User: The target is 2-C-methyl-D-erythritol 4-phosphate cytidylyltransferase from Neisseria meningitidis serogroup C.

Target sequence: MKRKNIALIPAAGIGARFGADKPKQYVEIGSKTVLEHTIGIFERHEAVDLTVVVVSPEDTFADKVQTAFPQVRVWKNGGQTRAETVRNGVAKLLEIGLASADDNILVHDAARCCLPSEALTRLIEQAGNAAEGGILAISIADTLKRAEGGQISATVERTSLWQAQTPQLFRAGLLHRALAAENLDGITDEASAVEKLGIRPLLVQGDARNLKLTQPQDAYIVRLLLNAV

Starting minibinder: SDYSDEEAIPLLIRLWQRARSQGKEPQEVDPPPDFEDLDPDEFYATDDGVYLYIDGTWYFLPA

Structure prediction before any mutation:
Amino acid sequence: MKRKNIALIPAAGIGARFGADKPKQYVEIGSKTVLEHTIGIFERHEAVDLTVVVVSPEDTFADKVQTAFPQVRVWKNGGQTRAETVRNGVAKLLEIGLASADDNILVHDAARCCLPSEALTRLIEQAGNAAEGGILAISIADTLKRAEGGQISATVERTSLWQAQTPQLFRAGLLHRALAAENLDGITDEASAVEKLGIRPLLVQGDARNLKLTQPQDAYIVRLLLNAV
Amino acid sequence: SDYSDEEAIPLLIRLWQRARSQGKEPQEVDPPPDFEDLDPDEFYATDDGVYLYIDGTWYFLPA
Repeated sequence: MKRKNIALIPAAGIGARFGADKPKQYVEIGSKTVLEHTIGIFERHEAVDLTVVVVSPEDTFADKVQTAFPQVRVWKNGGQTRAETVRNGVAKLLEIGLASADDNILVHDAARCCLPSEALTRLIEQAGNAAEGGILAISIADTLKRAEGGQISATVERTSLWQAQTPQLFRAGLLHRALAAENLDGITDEASAVEKLGIRPLLVQGDARNLKLTQPQDAYIVRLLLNAV
Repeated sequence: SDYSDEEAIPLLIRLWQRARSQGKEPQEVDPPPDFEDLDPDEFYATDDGVYLYIDGTWYFLPA
């Protein structure tokens, strides 16, 4: 039996930076929300076997997702942090038997709705059979400066530095173990949790189009990127 | 445009992210004379920057 690839989209965040009455993943771009655009990426990809979205227990917006994508699983068991939300989703996948420990979980930010299909394919091909898993990442384009007191203290050497993206692909059993700690402070992504186990995930070439929508004005570039396909 | 999508998309993203890091927004501009066939929600790269056509309004991100 072939190893499954299961997309897991944590979407329990409140989106405070948007200043709107709804979380940023529910902001509409064209006729679809950011979240619906993101789900569509995985639902259209032939190598993805199942998409799961984990939202806040108090979520009142997710019903539209189920209408638009009847086959997608929407679970209201999100936690207080992104890491807890991911942990809860992985735990439920294992508990109810939708994933075995050796199946791949691709964790992807709800706000990254412009992921190119070819980048997702690269991740699955290069990391899908690697026990250590892998993430999409891109090299640093601009010079980096370290600051102290509002002044430059150094230019940071960037030769071997990469900017992490999602999806991040890990075996369900590994990811579950990595996220088992009661205190997930300092965990900013799935790779960082796995790294704490002494494992070194693969870096797979990402794409600049795979940006994260973080402020309302980012909707402008997202509209343009979605149309350029 | 003078740029292919392969050239124009990375430029758009770079200029957008630079503007955001500086706390700047795209400036509304008059329609450029050479963009007769753009549909809504399109963009056009030039040596001087990127023009954006969003909801019937033209914007510019300088290079």

All structures and outcomes here are computed predictions, not measurements.

What comes of changing the binder's serine 4 to threonine, glutamate 42 to serine and tyrosine 59 to phenylalanine?

Model: Together they are expected to help slightly, and this design becomes the baseline. Loop position 4 and strand position 59 stay off the target, while strand position 42 still grazes target Leu224. Binder Asp41 gains a hydrogen bond to target Asn227, but no single change can be credited.

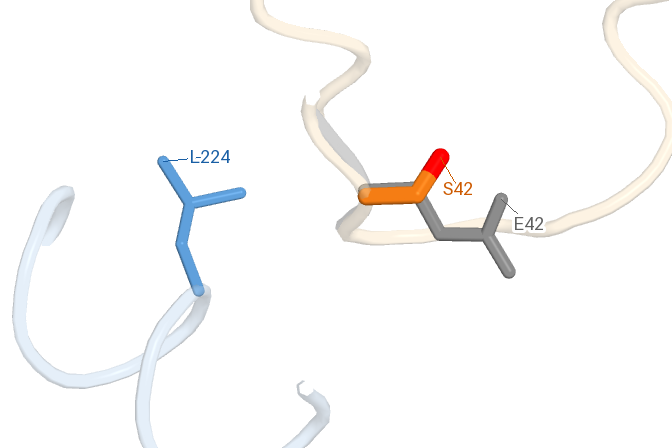
Glutamate 42 to serine beside target Leu224, with the old side chain gray, the new orange and the target blue. The close-ups each come from a single predicted structure, whose polar contacts are dashed; the text goes by what most predictions agree on, which may be fewer bonds.

User: What about isoleucine 54 to leucine?

Model: Little difference is expected, so the baseline stays. Either side chain on the second strand rests against target Tyr220 and Leu224, suggesting that both hydrophobic shapes fit.

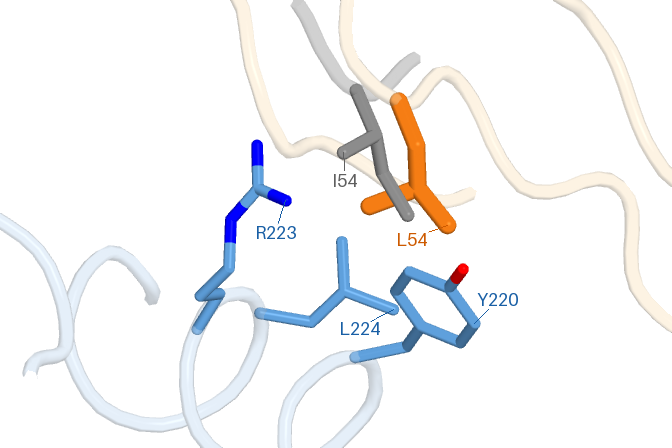
Isoleucine 54 to leucine, with target Tyr220, Arg223 and Leu224.

User: And isoleucine 9 to glutamine?

Model: That is expected to hurt and is dropped. Isoleucine on the binder's helix lies against target Arg209, whereas glutamine only brushes it, Leu225 and Ala228. A polar amide probably suits arginine's hydrocarbon stem less well.

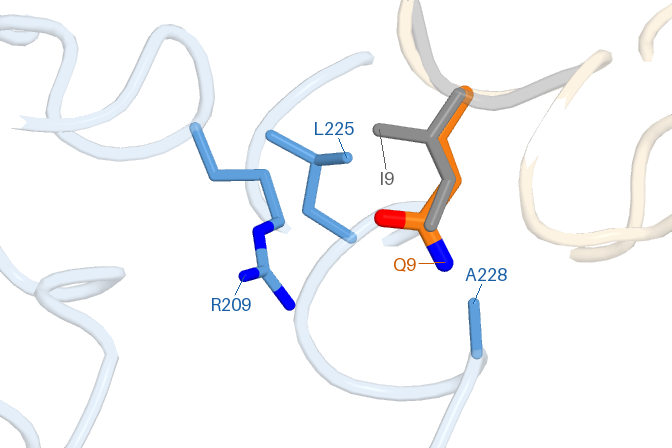
Isoleucine 9 to glutamine, with target Arg209, Leu225 and Ala228.

User: How does proline 10 to glutamine fare?

Model: It is expected to help and joins the baseline. Proline makes no lasting contact; glutamine grazes target Ala208, and binder Glu6 gains a salt bridge to target Arg209. Removing proline, which lacks a backbone hydrogen-bond donor, may also improve the helix.

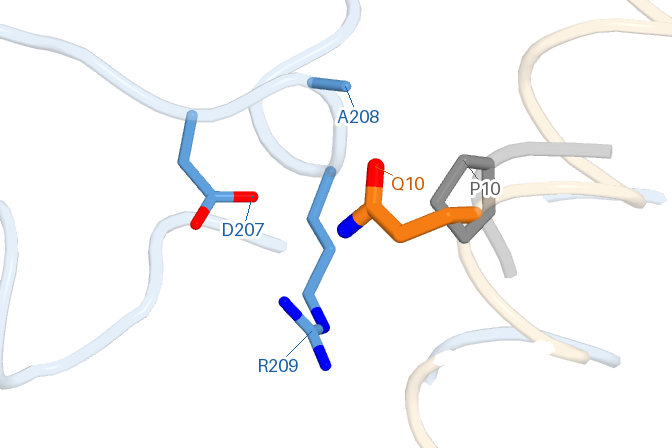
Proline 10 to glutamine, with target Asp207, Ala208 and Arg209.

User: What about taking that glutamine 10 to asparagine?

Model: The expected effect is neutral, and glutamine stays. Both the touch on target Ala208 and binder Glu6's salt bridge disappear, so the earlier gain probably owes more to removing proline.

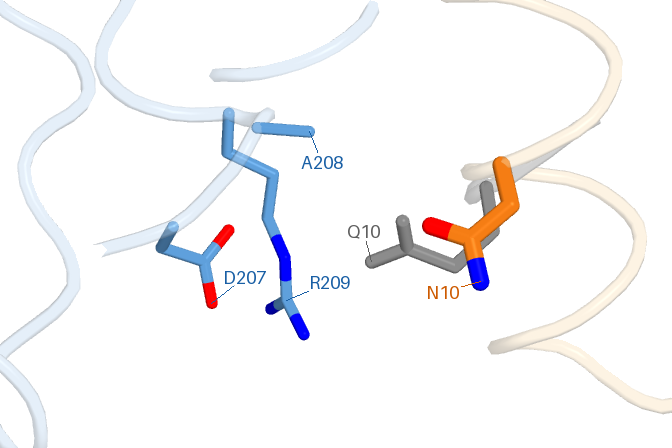
Glutamine 10 to asparagine, with target Asp207, Ala208 and Arg209.

User: And aspartate 30 to proline?

Model: This is expected neither to help nor to hurt, and is not kept. Neither residue reaches the target from this loop, although some contacts shift elsewhere.

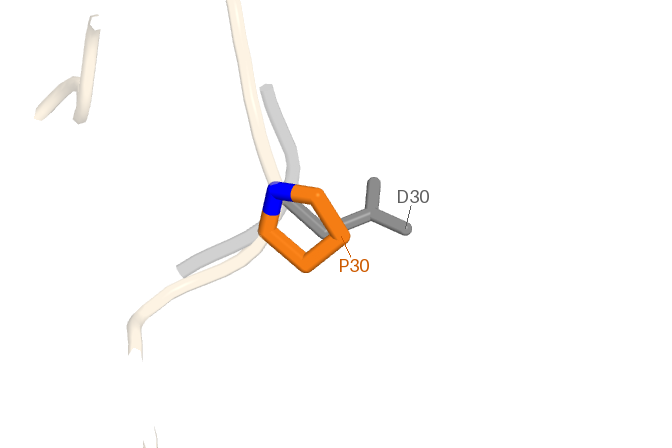
Aspartate 30 to proline, with no target residue close enough to draw.

User: What does tryptophan 16 to valine do?

Model: It is expected to hurt, so tryptophan stays. From the helix, tryptophan lies against target Gln217 and Ile221 and hydrogen-bonds to Asp218. Valine keeps only the Ile221 contact, presumably because it lacks the ring's reach and hydrogen-bond donor.

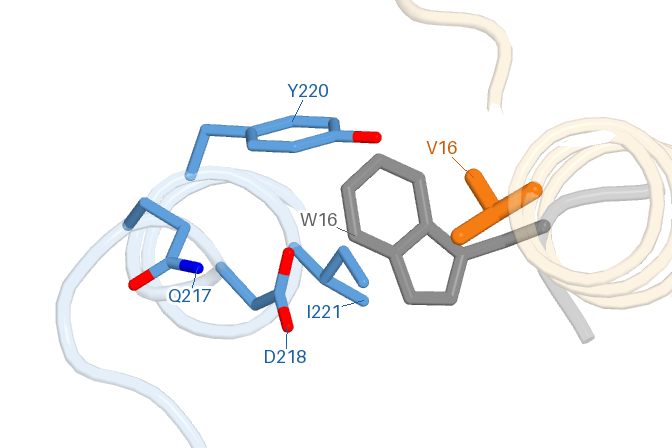
Tryptophan 16 to valine, with target Gln217, Asp218, Tyr220 and Ile221.

User: Suppose a design pairs aspartate 39 to glutamate with isoleucine 54 to leucine?

Model: The pair is expected to help, and both enter the baseline. Loop position 39 stays off the target, and position 54 still meets target Tyr220 and Leu224. Leucine alone is neutral in the earlier design, and the contacts do not explain this gain.

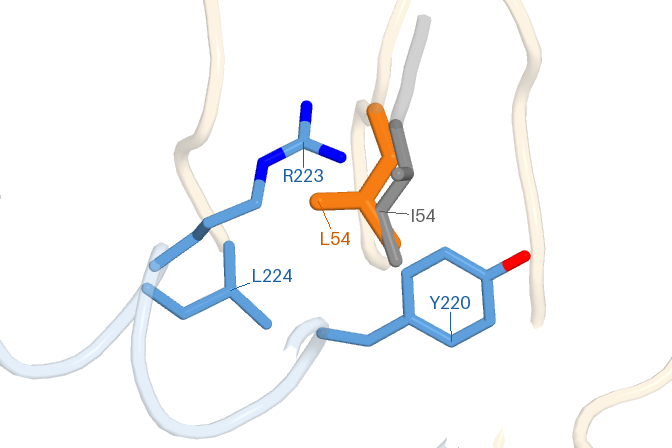
Isoleucine 54 to leucine, with target Tyr220, Arg223 and Leu224.

User: And leucine 54 to glutamate?

Model: That is expected to hurt badly, and leucine remains. Glutamate keeps contact with target Tyr220 and forms a salt bridge with Arg223, but loses Leu224. The bridge apparently cannot repay the cost of putting charge on a hydrophobic patch.

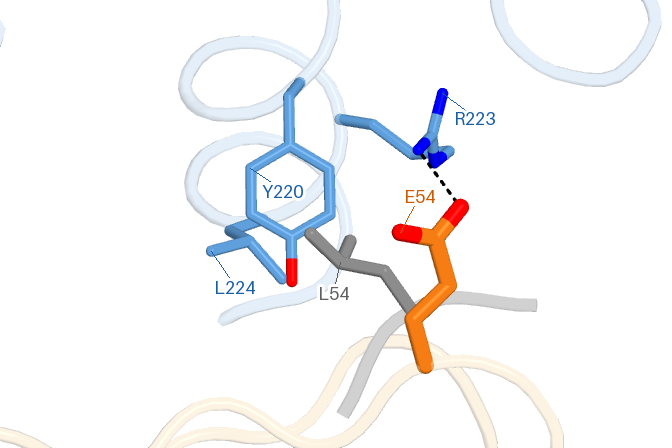
Leucine 54 to glutamate, with target Tyr220, Arg223 and Leu224.

User: How about glutamate 25 to leucine with leucine 38 to isoleucine?

Model: These loop changes are expected to help and are carried forward. Binder Leu25 settles against target Gln217, which glutamate only skims, while position 38 stays out of contact. The closer packing may contribute, though neither change is tested alone.

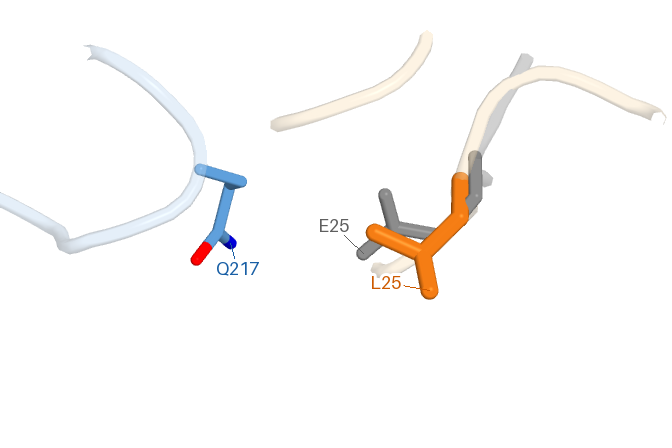
Glutamate 25 to leucine, with target Gln217.

User: What follows from leucine 52 to serine?

Model: Serine is expected to help, giving a new baseline. It retains this strand position's contact with target Leu224 and adds packing and a hydrogen bond with Tyr220. Binder Pro26 also reaches target Tyr220, and binder Pro40 makes a backbone hydrogen bond to target Asn227, though binder Trp16 loses its bond to target Asp218. The smaller side chain may let the binder sit closer.

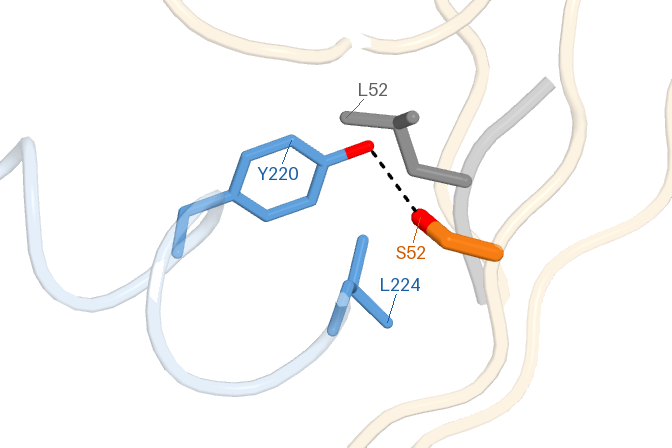
Leucine 52 to serine, with target Tyr220 and Leu224.

User: And glutamine 22 to glutamate, glutamine 27 to glutamate and tryptophan 58 to tyrosine?

Model: No real effect is expected, so the baseline holds. These positions, in helix, loop and strand respectively, have no lasting hold on the target before or after.

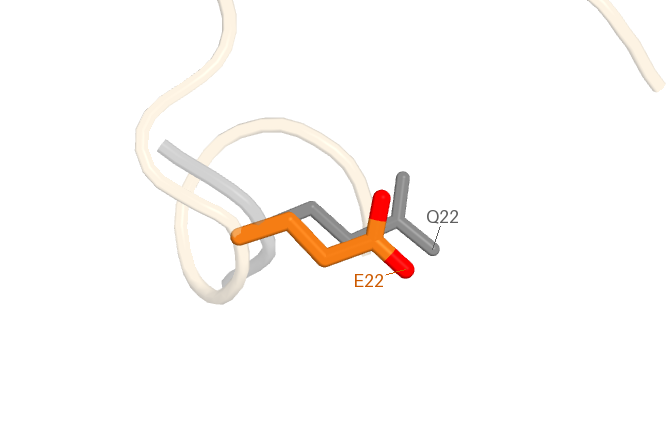
Glutamine 22 to glutamate, with no target residue within drawing range.

User: What about valine 29 to isoleucine with tyrosine 53 to arginine?

Model: They are expected to leave things level, and neither is kept. Loop position 29 remains off the target, while arginine on the second strand gains only a glancing contact with target Leu224.

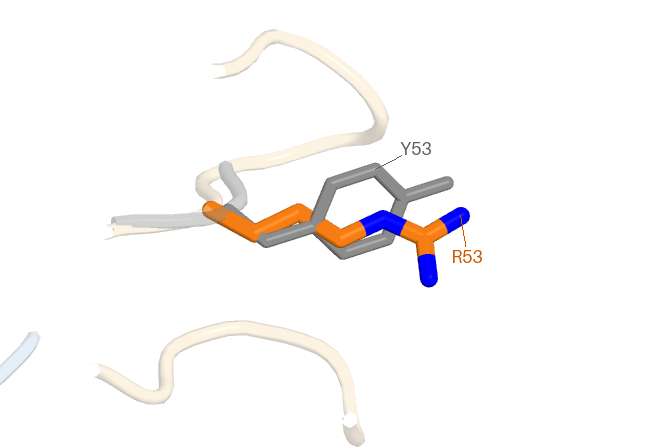
Tyrosine 53 to arginine, with no target residue near enough to draw.

User: What happens with isoleucine 9 to serine, leucine 25 to asparagine and phenylalanine 43 to leucine?

Model: The combination is expected to hurt greatly and is dropped. Position 9 loses target Arg209 and Ala228, position 25 loosens from target Gln217, and strand position 43 loses target Leu224 and Ala228. Lost nonpolar packing is the likely cause, but each change's share is unknown.

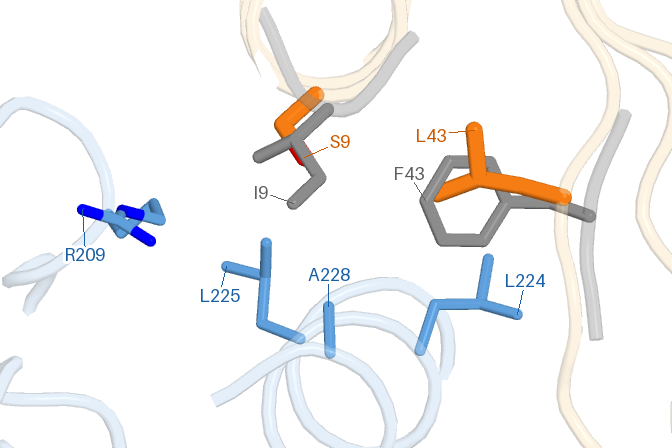
Isoleucine 9 to serine and phenylalanine 43 to leucine, with target Arg209, Leu224, Leu225 and Ala228.

User: And leucine 25 to glutamine, leucine 54 to isoleucine and proline 62 to alanine?

Model: The expected result is a tie, leaving the baseline in place. Isoleucine keeps target Tyr220, Arg223 and Leu224, and strand position 62 stays out of contact. Binder Gln25 merely brushes target Gln217, which suggests that leucine's packing there is not essential.

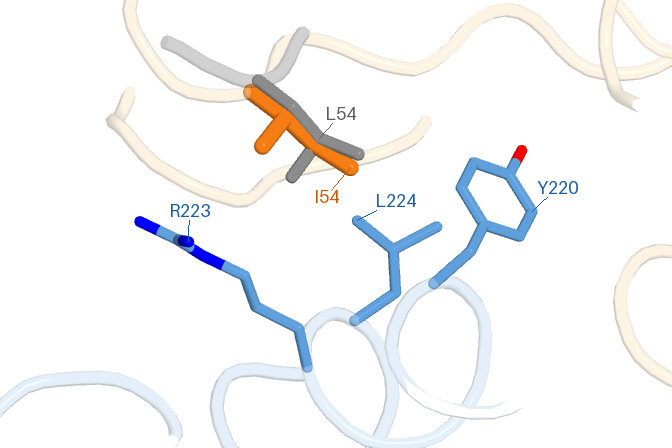
Leucine 54 to isoleucine, with target Tyr220, Arg223 and Leu224.

User: How does proline 33 to alanine fare?

Model: It is expected to make little difference, so proline stays. Neither residue engages the target from this loop.

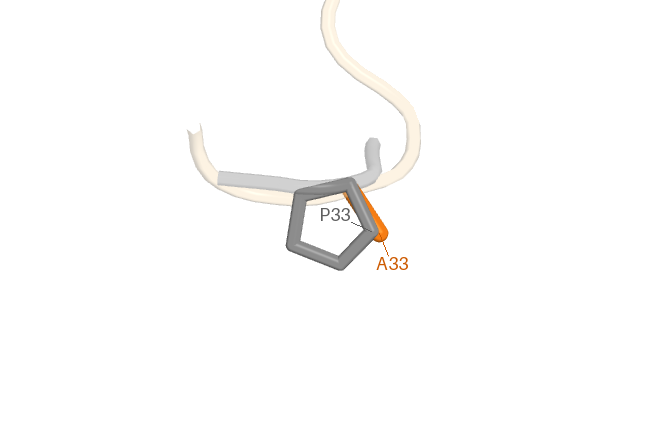
Proline 33 to alanine, with no target residue close enough to show.

User: What about glutamate 6 to glutamine with tryptophan 16 to arginine?

Model: These helix changes are expected to hurt severely and are not kept. In the baseline, binder Glu6 pairs with target Arg209, and binder Trp16 covers target Gln217, Asp218, Tyr220 and Ile221. The altered binder cannot be placed reliably, so its contacts are unknown. Losing tryptophan is a plausible cause, given the valine result, but this design does not separate the changes.

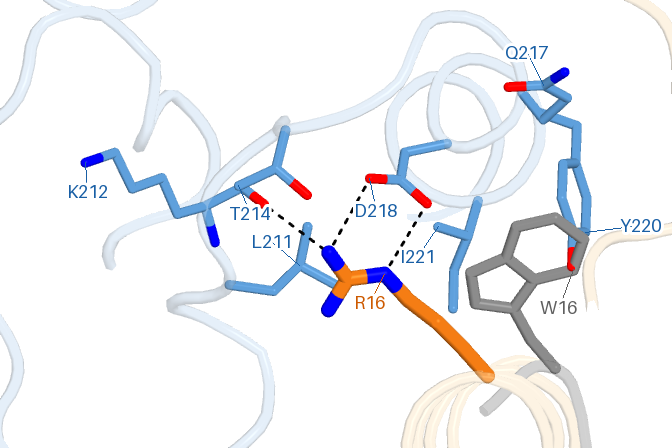
Tryptophan 16 to arginine, with target residues including Gln217, Asp218, Tyr220 and Ile221.

User: Which design is best overall, and what does this target want?

Model: The best is the baseline reached with leucine 52 to serine: SDYTDEEAIQLLIRLWQRARSQGKLPQEVDPPPDFEDIEPDSFYATDDGVYSYLDGTWFFLPA

It carries Thr4, Gln10, Leu25, Ile38, Glu39, Ser42, Ser52, Leu54 and Phe59. It is predicted to be far better than the start, with a confidently modelled interface.

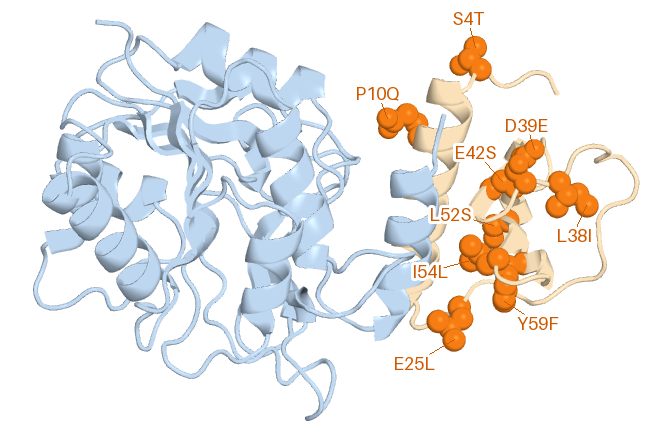
The final complex, with the target pale blue, the binder pale orange and side chains differing from the start as orange spheres.

The predictions favor hydrophobic cover for the target helix bearing Tyr220, Ile221, Leu224 and Leu225, and for nearby Arg209 and Ala228. The binder supplies it through aliphatic Ile9, Leu12 and Ile13, aromatic Trp16 and Phe43, and leucine or isoleucine at 54. They also favor a small hydrogen-bonding serine at binder position 52, and glutamine or asparagine over proline at 10.

Around that core, binder Glu6 pairs with target Arg209, binder Arg20 with target Asp218, and binder Asp41 and Asp55 with target Arg223, though none of these binder residues is changed alone. The predictions argue against replacing Trp16, making position 9 polar, stripping several packing contacts at once, or putting a negative charge at 54, even when it gains a salt bridge.